Q: The target is the mRNA interferase RelE/StbE from Thermodesulfobacteriota: MAYKIKYTPATLKQLSKLDKPIAKKIMDYMDDRAEHPTGAGKALKGNLKGHWRHRVGNYRVISFIDDDVLTVLVVRIGHRKNVYHK

The starting antibody Fv, numbered sequentially along each chain, is: VH: EVKLEESGGGLVQPGGSMKLSCVASGFDFDNYQINWVRQSPEKGLEWVAEIANIHDRIVTYYAESVKGRFTISSDKSKRSVYLQMNNLRAEDTGIYFCSLLLGDHDYWGQGTLVTVSS VL: QAVVTQESALTTSPGETVTLTCRSSTGAVTALGDANWVQEKPDHLFTGLIGGTSDRAPGVPARFSGSLIGDKAALTITGAQTDDEAIYFCALLGEEETVFGGGTKLTVL

Folding the sequences together gives this model.
Amino acid sequence: MAYKIKYTPATLKQLSKLDKPIAKKIMDYMDDRAEHPTGAGKALKGNLKGHWRHRVGNYRVISFIDDDVLTVLVVRIGHRKNVYHK
Amino acid sequence: EVKLEESGGGLVQPGGSMKLSCVASGFDFDNYQINWVRQSPEKGLEWVAEIANIHDRIVTYYAESVKGRFTISSDKSKRSVYLQMNNLRAEDTGIYFCSLLLGDHDYWGQGTLVTVSS
Amino acid sequence: QAVVTQESALTTSPGETVTLTCRSSTGAVTALGDANWVQEKPDHLFTGLIGGTSDRAPGVPARFSGSLIGDKAALTITGAQTDDEAIYFCALLGEEETVFGGGTKLTVL
């Protein structure tokens, strides 16, 4: 069962700001979430319940996984030091 | 200098079709987000569709009011984004702008008027 | 879907500081939903001012600043000029869509 991988307009903006090799590494990793939505990610708690954090190099990717519509929505990308800011 | 020029608007009858063009220059055409936004007196500014080319990966999104009727596309060799509008309705009447989101900054064209009227 | 609400009109004077606000019907404006500000002048001349809630576009005067104030996005003009008389739209980036506010007509007397 394959999930659709979607990016919010804000995360498309974040990807556009990254160097091409880094952006492609992140997008390739997320493509693999179609078959393995959680991957080796960590489930988040509290006000981020339903969200998962993934590690891709020095970057962290926060996704929301909606099993009802089989969708993994990327909602934030940031450097490991900054992903929870702003 | 970033420049955007819309064209293709005009008068069309309900149920008709029309194709809008947005010619863009002054930036890297393999890394952008371009939106169609329309303005009308009744609804103000209304987002219509987005096409993003993010390091050669194409992503498109549509407003619910236009899904299935409108198709956004691009042609890199012509540095152009298109909005194919089918099954037009009176509520689609408005001034259509292409806007470019490049990083954190918006650039807007001059708009092209679409009138859907019997 | 969300309704984005702005003041319909505000009046200020040259040299004054004025703040325009932008609120979402679905709750607080958050760091995950970028707020953008766009200026409209006659005839339908749109200029992007602020992206990413607080990031000023190149060439936009420093008197324009964006921020979050409580649960709203805000555009502040510090030292308004007569040339700032315009309509200002807020746009909030959503999950798969962008939602525009109704615009604030700013009059500078």

A: All structures and binding effects here are computed predictions, not experimental findings.

Q: Could you help me understand how VH I54S and H55D affect recognition?

A: Predicted recognition suffers badly. In CDR-H2, VH I54 lies against target L12, L15, S16 and M27, while VH H55 hydrogen-bonds to the backbone of target L15 and L18. The variant has no reliable pose, perhaps because both anchors go at once.

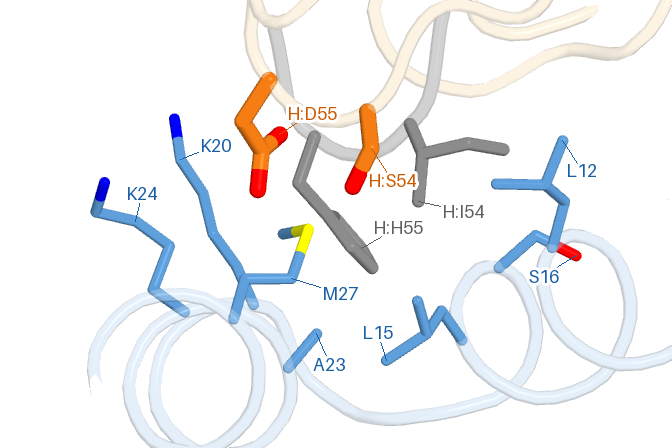
VH I54S and H55D overlaid on the parent's pose near target L12, L15 and K20, with old side chains gray, new ones orange and the target blue. Throughout, dashed lines are the polar contacts of just the one model drawn; some don't hold up in repeat predictions, and the text doesn't count them.

Q: Will the target be bound less tightly after VL G94L and E95S?

A: No, more tightly in the prediction, so this becomes the parent. The contacts don't explain it: in CDR-L3, VL 94 only grazes target T8 before and after, and serine at VL 95 touches target L73 less than glutamate does.

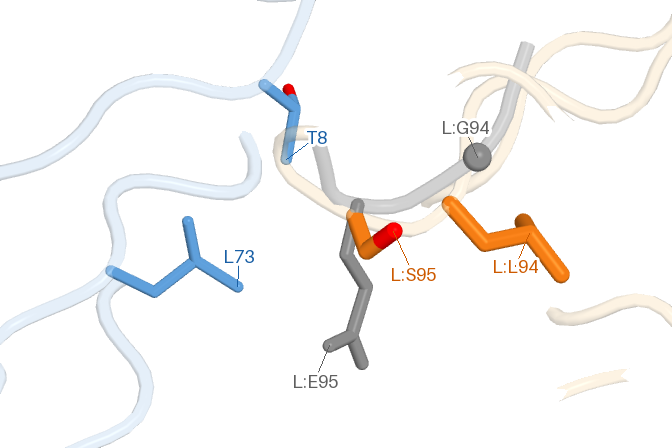
VL G94L and E95S beside target T8 and L73.

Q: How do VH Q33K and R57Y alter recognition?

A: Predicted recognition worsens sharply, with no credible pose. In the parent, VH Q33 in CDR-H1 hydrogen-bonds to the backbone of target P9, and VH R57 pairs with target D28 and D31. Tyrosine cannot form those salt bridges, though either swap could be responsible.

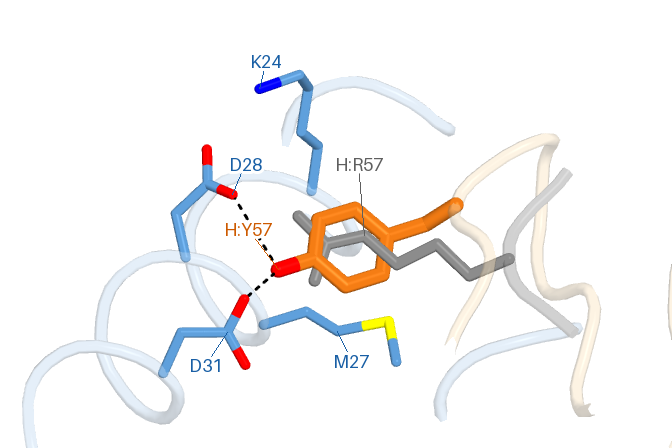
VH R57Y near target M27, D28 and D31.

Q: Do VH I54Y and H55R make the association less stable?

A: Yes, far less stable as modelled, and the pose is uncertain. Tyrosine may crowd isoleucine's place against target L12, L15 and S16, while arginine would put a positive charge where histidine rests on target K20.

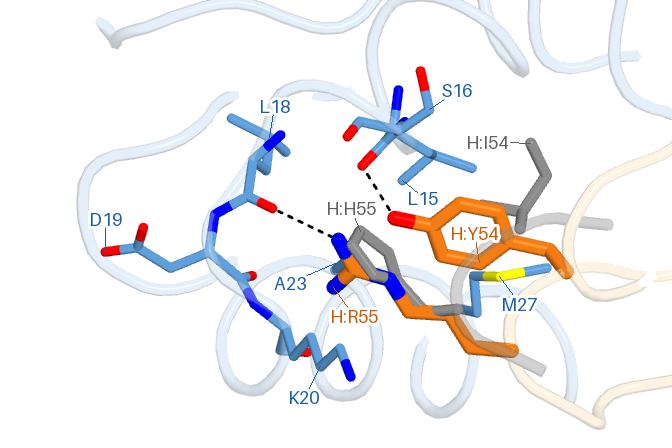
VH I54Y and H55R near target L15, S16 and K20.

Q: Hypothetically, would VH I54W, H55S and D56N with VL L32E make binding worse or better?

A: Much worse, by prediction, with no dependable pose. Besides replacing both CDR-H2 anchors, this removes the charge that pairs VH D56 with target K20. It also makes VL L32 in CDR-L1 acidic, although it sits on hydrophobic target L48 and I62.

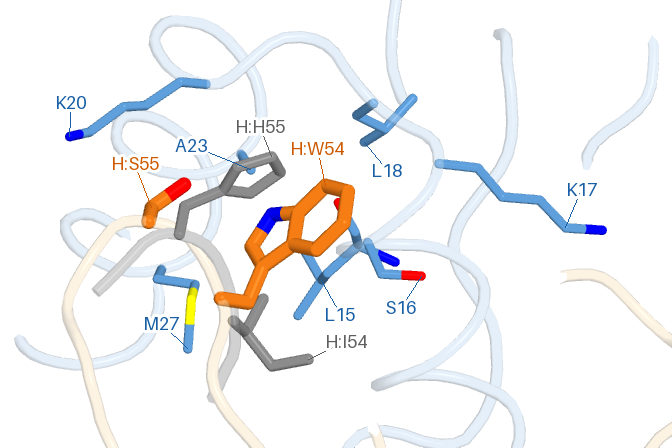
VH I54W and H55S overlaid on the parent's pose near target L15, S16 and K20.

Q: What effect does VH I54V alone have on recognition?

A: Predicted recognition improves, and the swap is kept. Valine covers the same target L12, L15 and S16 with one carbon fewer. No new contact accounts for the gain, but a compact hydrophobic side chain may fit this helix face more easily.

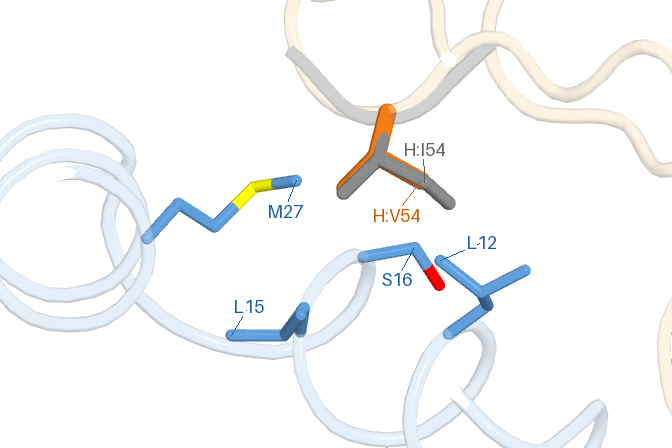
VH I54V against target L12, L15, S16 and M27.

Q: Will binding be less tight after VH D106L with VL A28P, G33M and S54K?

A: Yes, it is predicted to loosen. None of these loop positions holds a lasting target contact before or after, and VH V54 even gains target M27. The cost may lie in altered loop shapes.

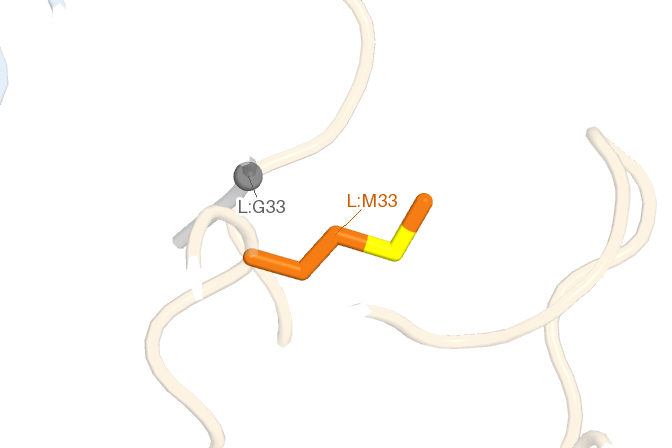
VL G33M, with no target residue close enough to draw.

Q: How does recognition change with VH A52Y, V54W, H55T and V59W?

A: It worsens greatly in the prediction, and no trustworthy pose emerges. Three small CDR-H2 residues near target L12 become large aromatics, probably overcrowding the site. The histidine that bonds to the target backbone goes too.

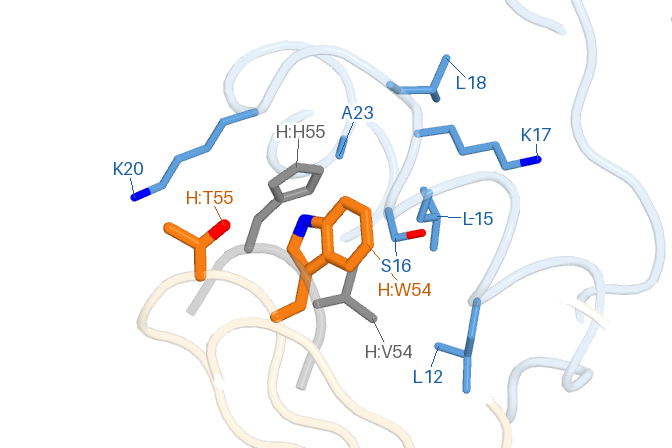
VH V54W and H55T overlaid on the parent's pose near target L12, L15 and S16.

Q: Do VH H55M and D56E destabilise the association?

A: Yes, the modelled association is less stable, and the pose shifts. Methionine lies along target K20, A23, K24 and M27 but loses histidine's hydrogen bonds to the backbone of target L15, S16 and L18. Glutamate keeps the charge yet loses the salt bridge to target K20. Extra packing apparently cannot replace these polar contacts.

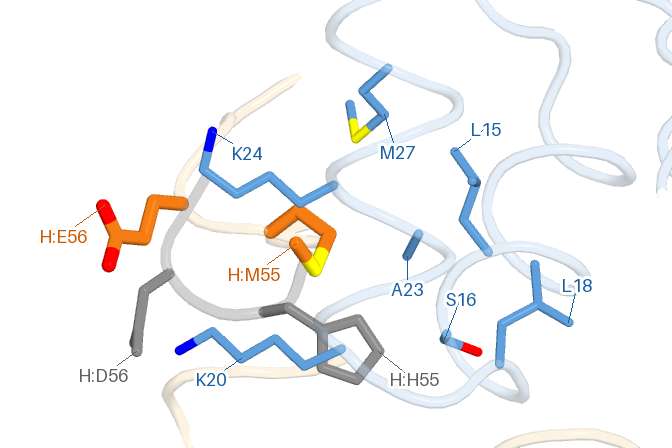
VH H55M and D56E near target K20, A23, K24 and M27.

Q: Would VH A52F, H55Y and R57N with VL L32E be worse for binding, or better?

A: Far worse, as computed, with no convincing pose. The swaps remove VH H55's ring nitrogens, VH R57's charge opposite target D28 and D31, and VL L32's hydrophobic surface against target L48 and V75. Any of these could matter.

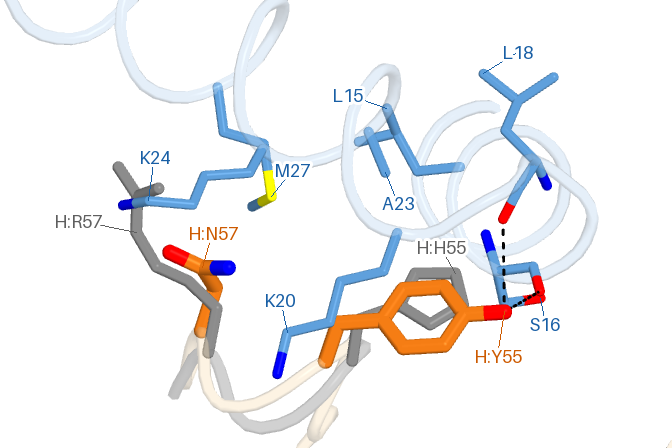
VH H55Y and R57N near target L15, K20 and M27.

Q: Could you explain what VH L101Y and VL T98I do to recognition?

A: Predicted recognition suffers greatly, for no reason evident in the contacts. In CDR-H3, tyrosine rests on target P9 just as leucine does, and VL 98 in CDR-L3 gives up only a faint touch on target K6.

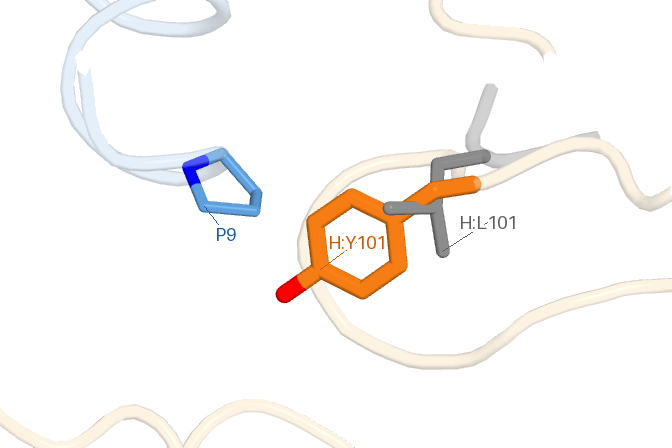
VH L101Y beside target P9.

Q: Will the target be held less tightly after VH V59Y and VL D34M?

A: No, about equally tightly in the prediction, so the parent stays. Both sites go from marginal to real contact: the tyrosine reaches target Y7 and hydrogen-bonds to target D31, and the methionine meets target P9. Losses elsewhere may offset this, including VH Q33's hydrogen bond and VH D56's salt bridge.

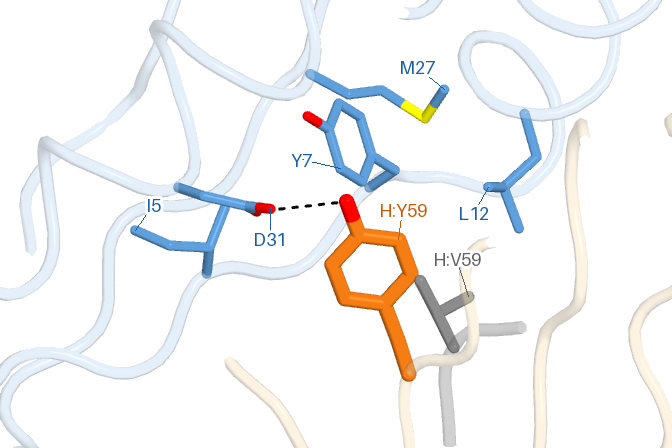
VH V59Y near target Y7, L12 and D31.

Q: How do VH L101Y, L102M and H105Y with VL A57V alter recognition?

A: Predicted recognition improves, and all four are carried forward. VH Y101 keeps the contact with target P9. The other positions start without stable contacts; now VH M102's backbone hydrogen-bonds to target K13 and VH Y105 brushes target P9, while VL V57 stays clear. Since VH L101Y also appears in a much poorer variant, its companions seem to matter.

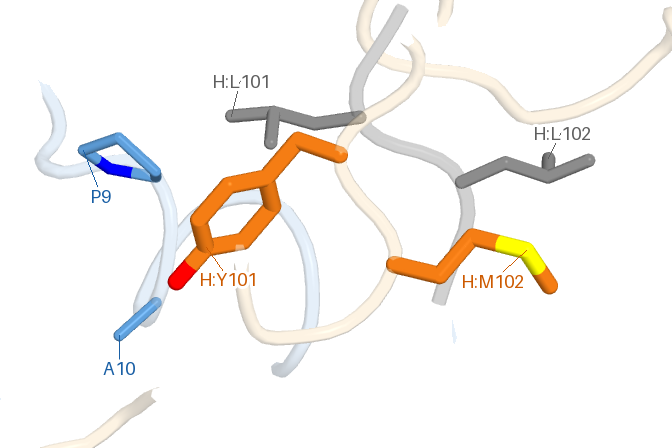
VH L101Y and L102M near target P9 and A10.

Q: Do VH Y101L and VL L32I make the association less stable?

A: Yes, much less stable in the model. Back as leucine, VH 101 now loses target P9. VL 32 drops target L48, H51 and R76 and merely skims target V75. Isoleucine is as hydrophobic as leucine, so shape may count here, though neither swap is isolated.

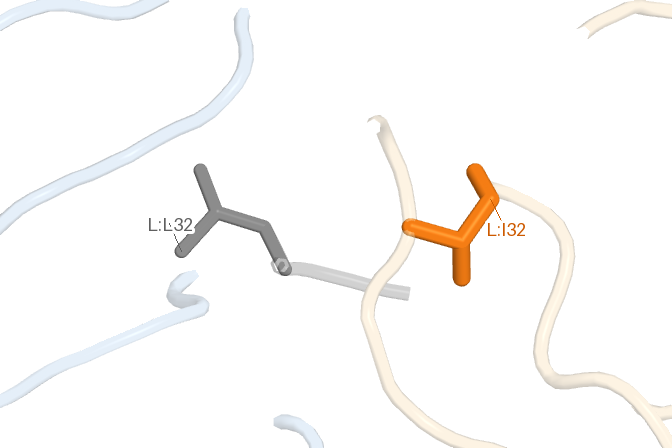
VL L32I, with the parent overlaid on the variant's pose and no target residue close enough to draw.

Q: Hypothetically, would VL G52D and L93E make this a worse binder or a better one?

A: Better, by prediction, and it becomes the parent. In CDR-L2, glycine hardly reaches target K86, whereas aspartate forms salt bridges with target R76 and K86 and touches target A10. VL 93 stays on target T8 and trades target L73 for P9. Matching that basic patch is a plausible reason, but the swaps share the credit.

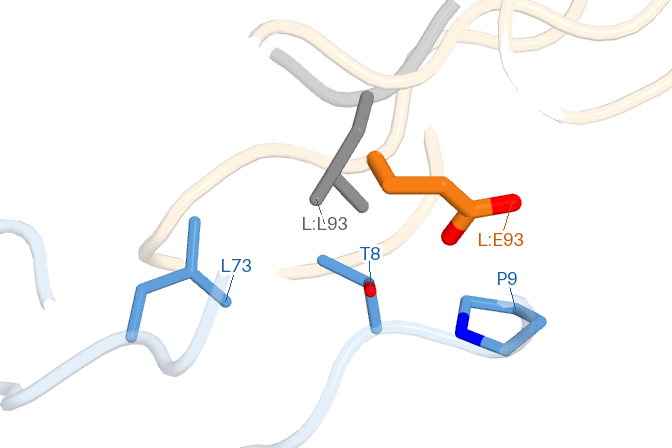
VL L93E near target T8, P9 and L73.

Q: What is the effect of VH Y101F and VL L32Y on recognition?

A: Predicted recognition suffers heavily. Phenylalanine, lacking only the hydroxyl, leaves target P9. Tyrosine at VL 32 keeps target V75 and R76 but loses target L48 and I62 and the backbone hydrogen bond to R76, perhaps because its ring fits poorly. VL D52's salt bridge to target R76 also disappears.

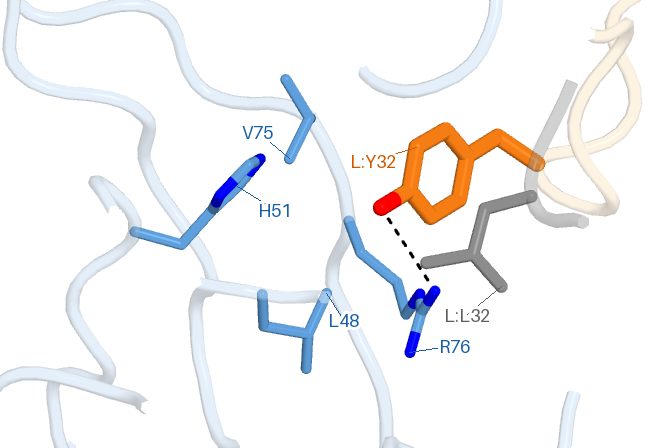
VL L32Y near target L48, H51, V75 and R76, with the parent overlaid on the variant's pose.

Q: Will binding be less tight after VH R57K and G103Y with VL S54D and D55W?

A: Yes, less tight as predicted, so the parent stands. Lysine pairs only with target D31, where arginine's broader head also reaches target D28. VH 103 loses its faint contact with target K13. The salt bridge to target K86 passes from VL 55 to VL 54, and the tryptophan settles on target A10.

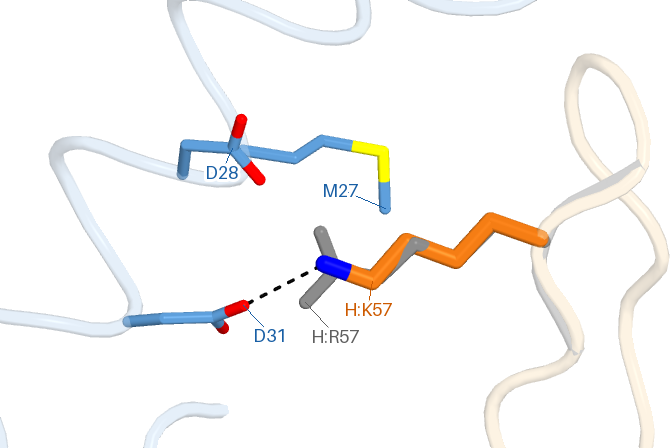
VH R57K beside target M27, D28 and D31.

Q: Which design comes out best overall?

A: The one carrying VH I54V, L101Y, L102M and H105Y with VL G52D, A57V, L93E, G94L and E95S. It is predicted to bind far better than the start, with a confidently modelled interface.

Its sequence is: VH: EVKLEESGGGLVQPGGSMKLSCVASGFDFDNYQINWVRQSPEKGLEWVAEIANVHDRIVTYYAESVKGRFTISSDKSKRSVYLQMNNLRAEDTGIYFCSLYMGDYDYWGQGTLVTVSS VL: QAVVTQESALTTSPGETVTLTCRSSTGAVTALGDANWVQEKPDHLFTGLIGDTSDRVPGVPARFSGSLIGDKAALTITGAQTDDEAIYFCALELSEETVFGGGTKLTVL

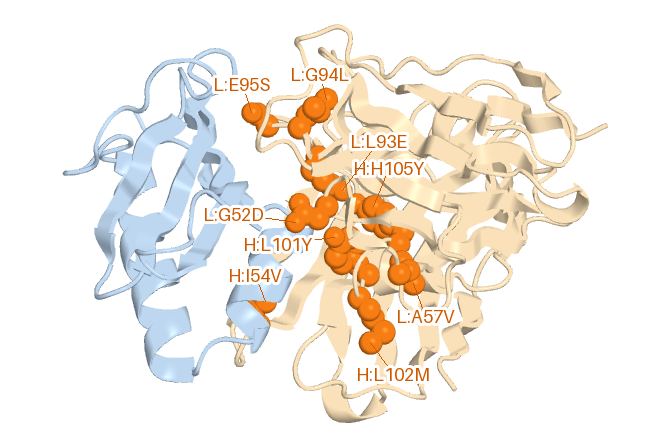
The final complex, with the target pale blue, the binder pale orange and side chains that differ from the start as orange spheres.

Q: What does this target want from a binder?

A: The predictions favor a compact hydrophobic residue at VH 54, against target L12, L15 and S16; valine there is the only gain traced to a single swap. Beside it they favor VH H55 for hydrogen bonds to the target backbone, VH D56 opposite target K20, and VH R57 spanning target D28 and D31. Target P9 is met by VH Q33 and by VH Y101 in its revised loop. On the light chain, they favor VL L32 against target L48, I62 and V75, and CDR-L2 acids facing target R76 and K86.

They disfavor variants that put large aromatics at VH 52 or 54, or replace VH H55, VH R57 or VL L32. Those swaps always come with others, so each warning is an inference.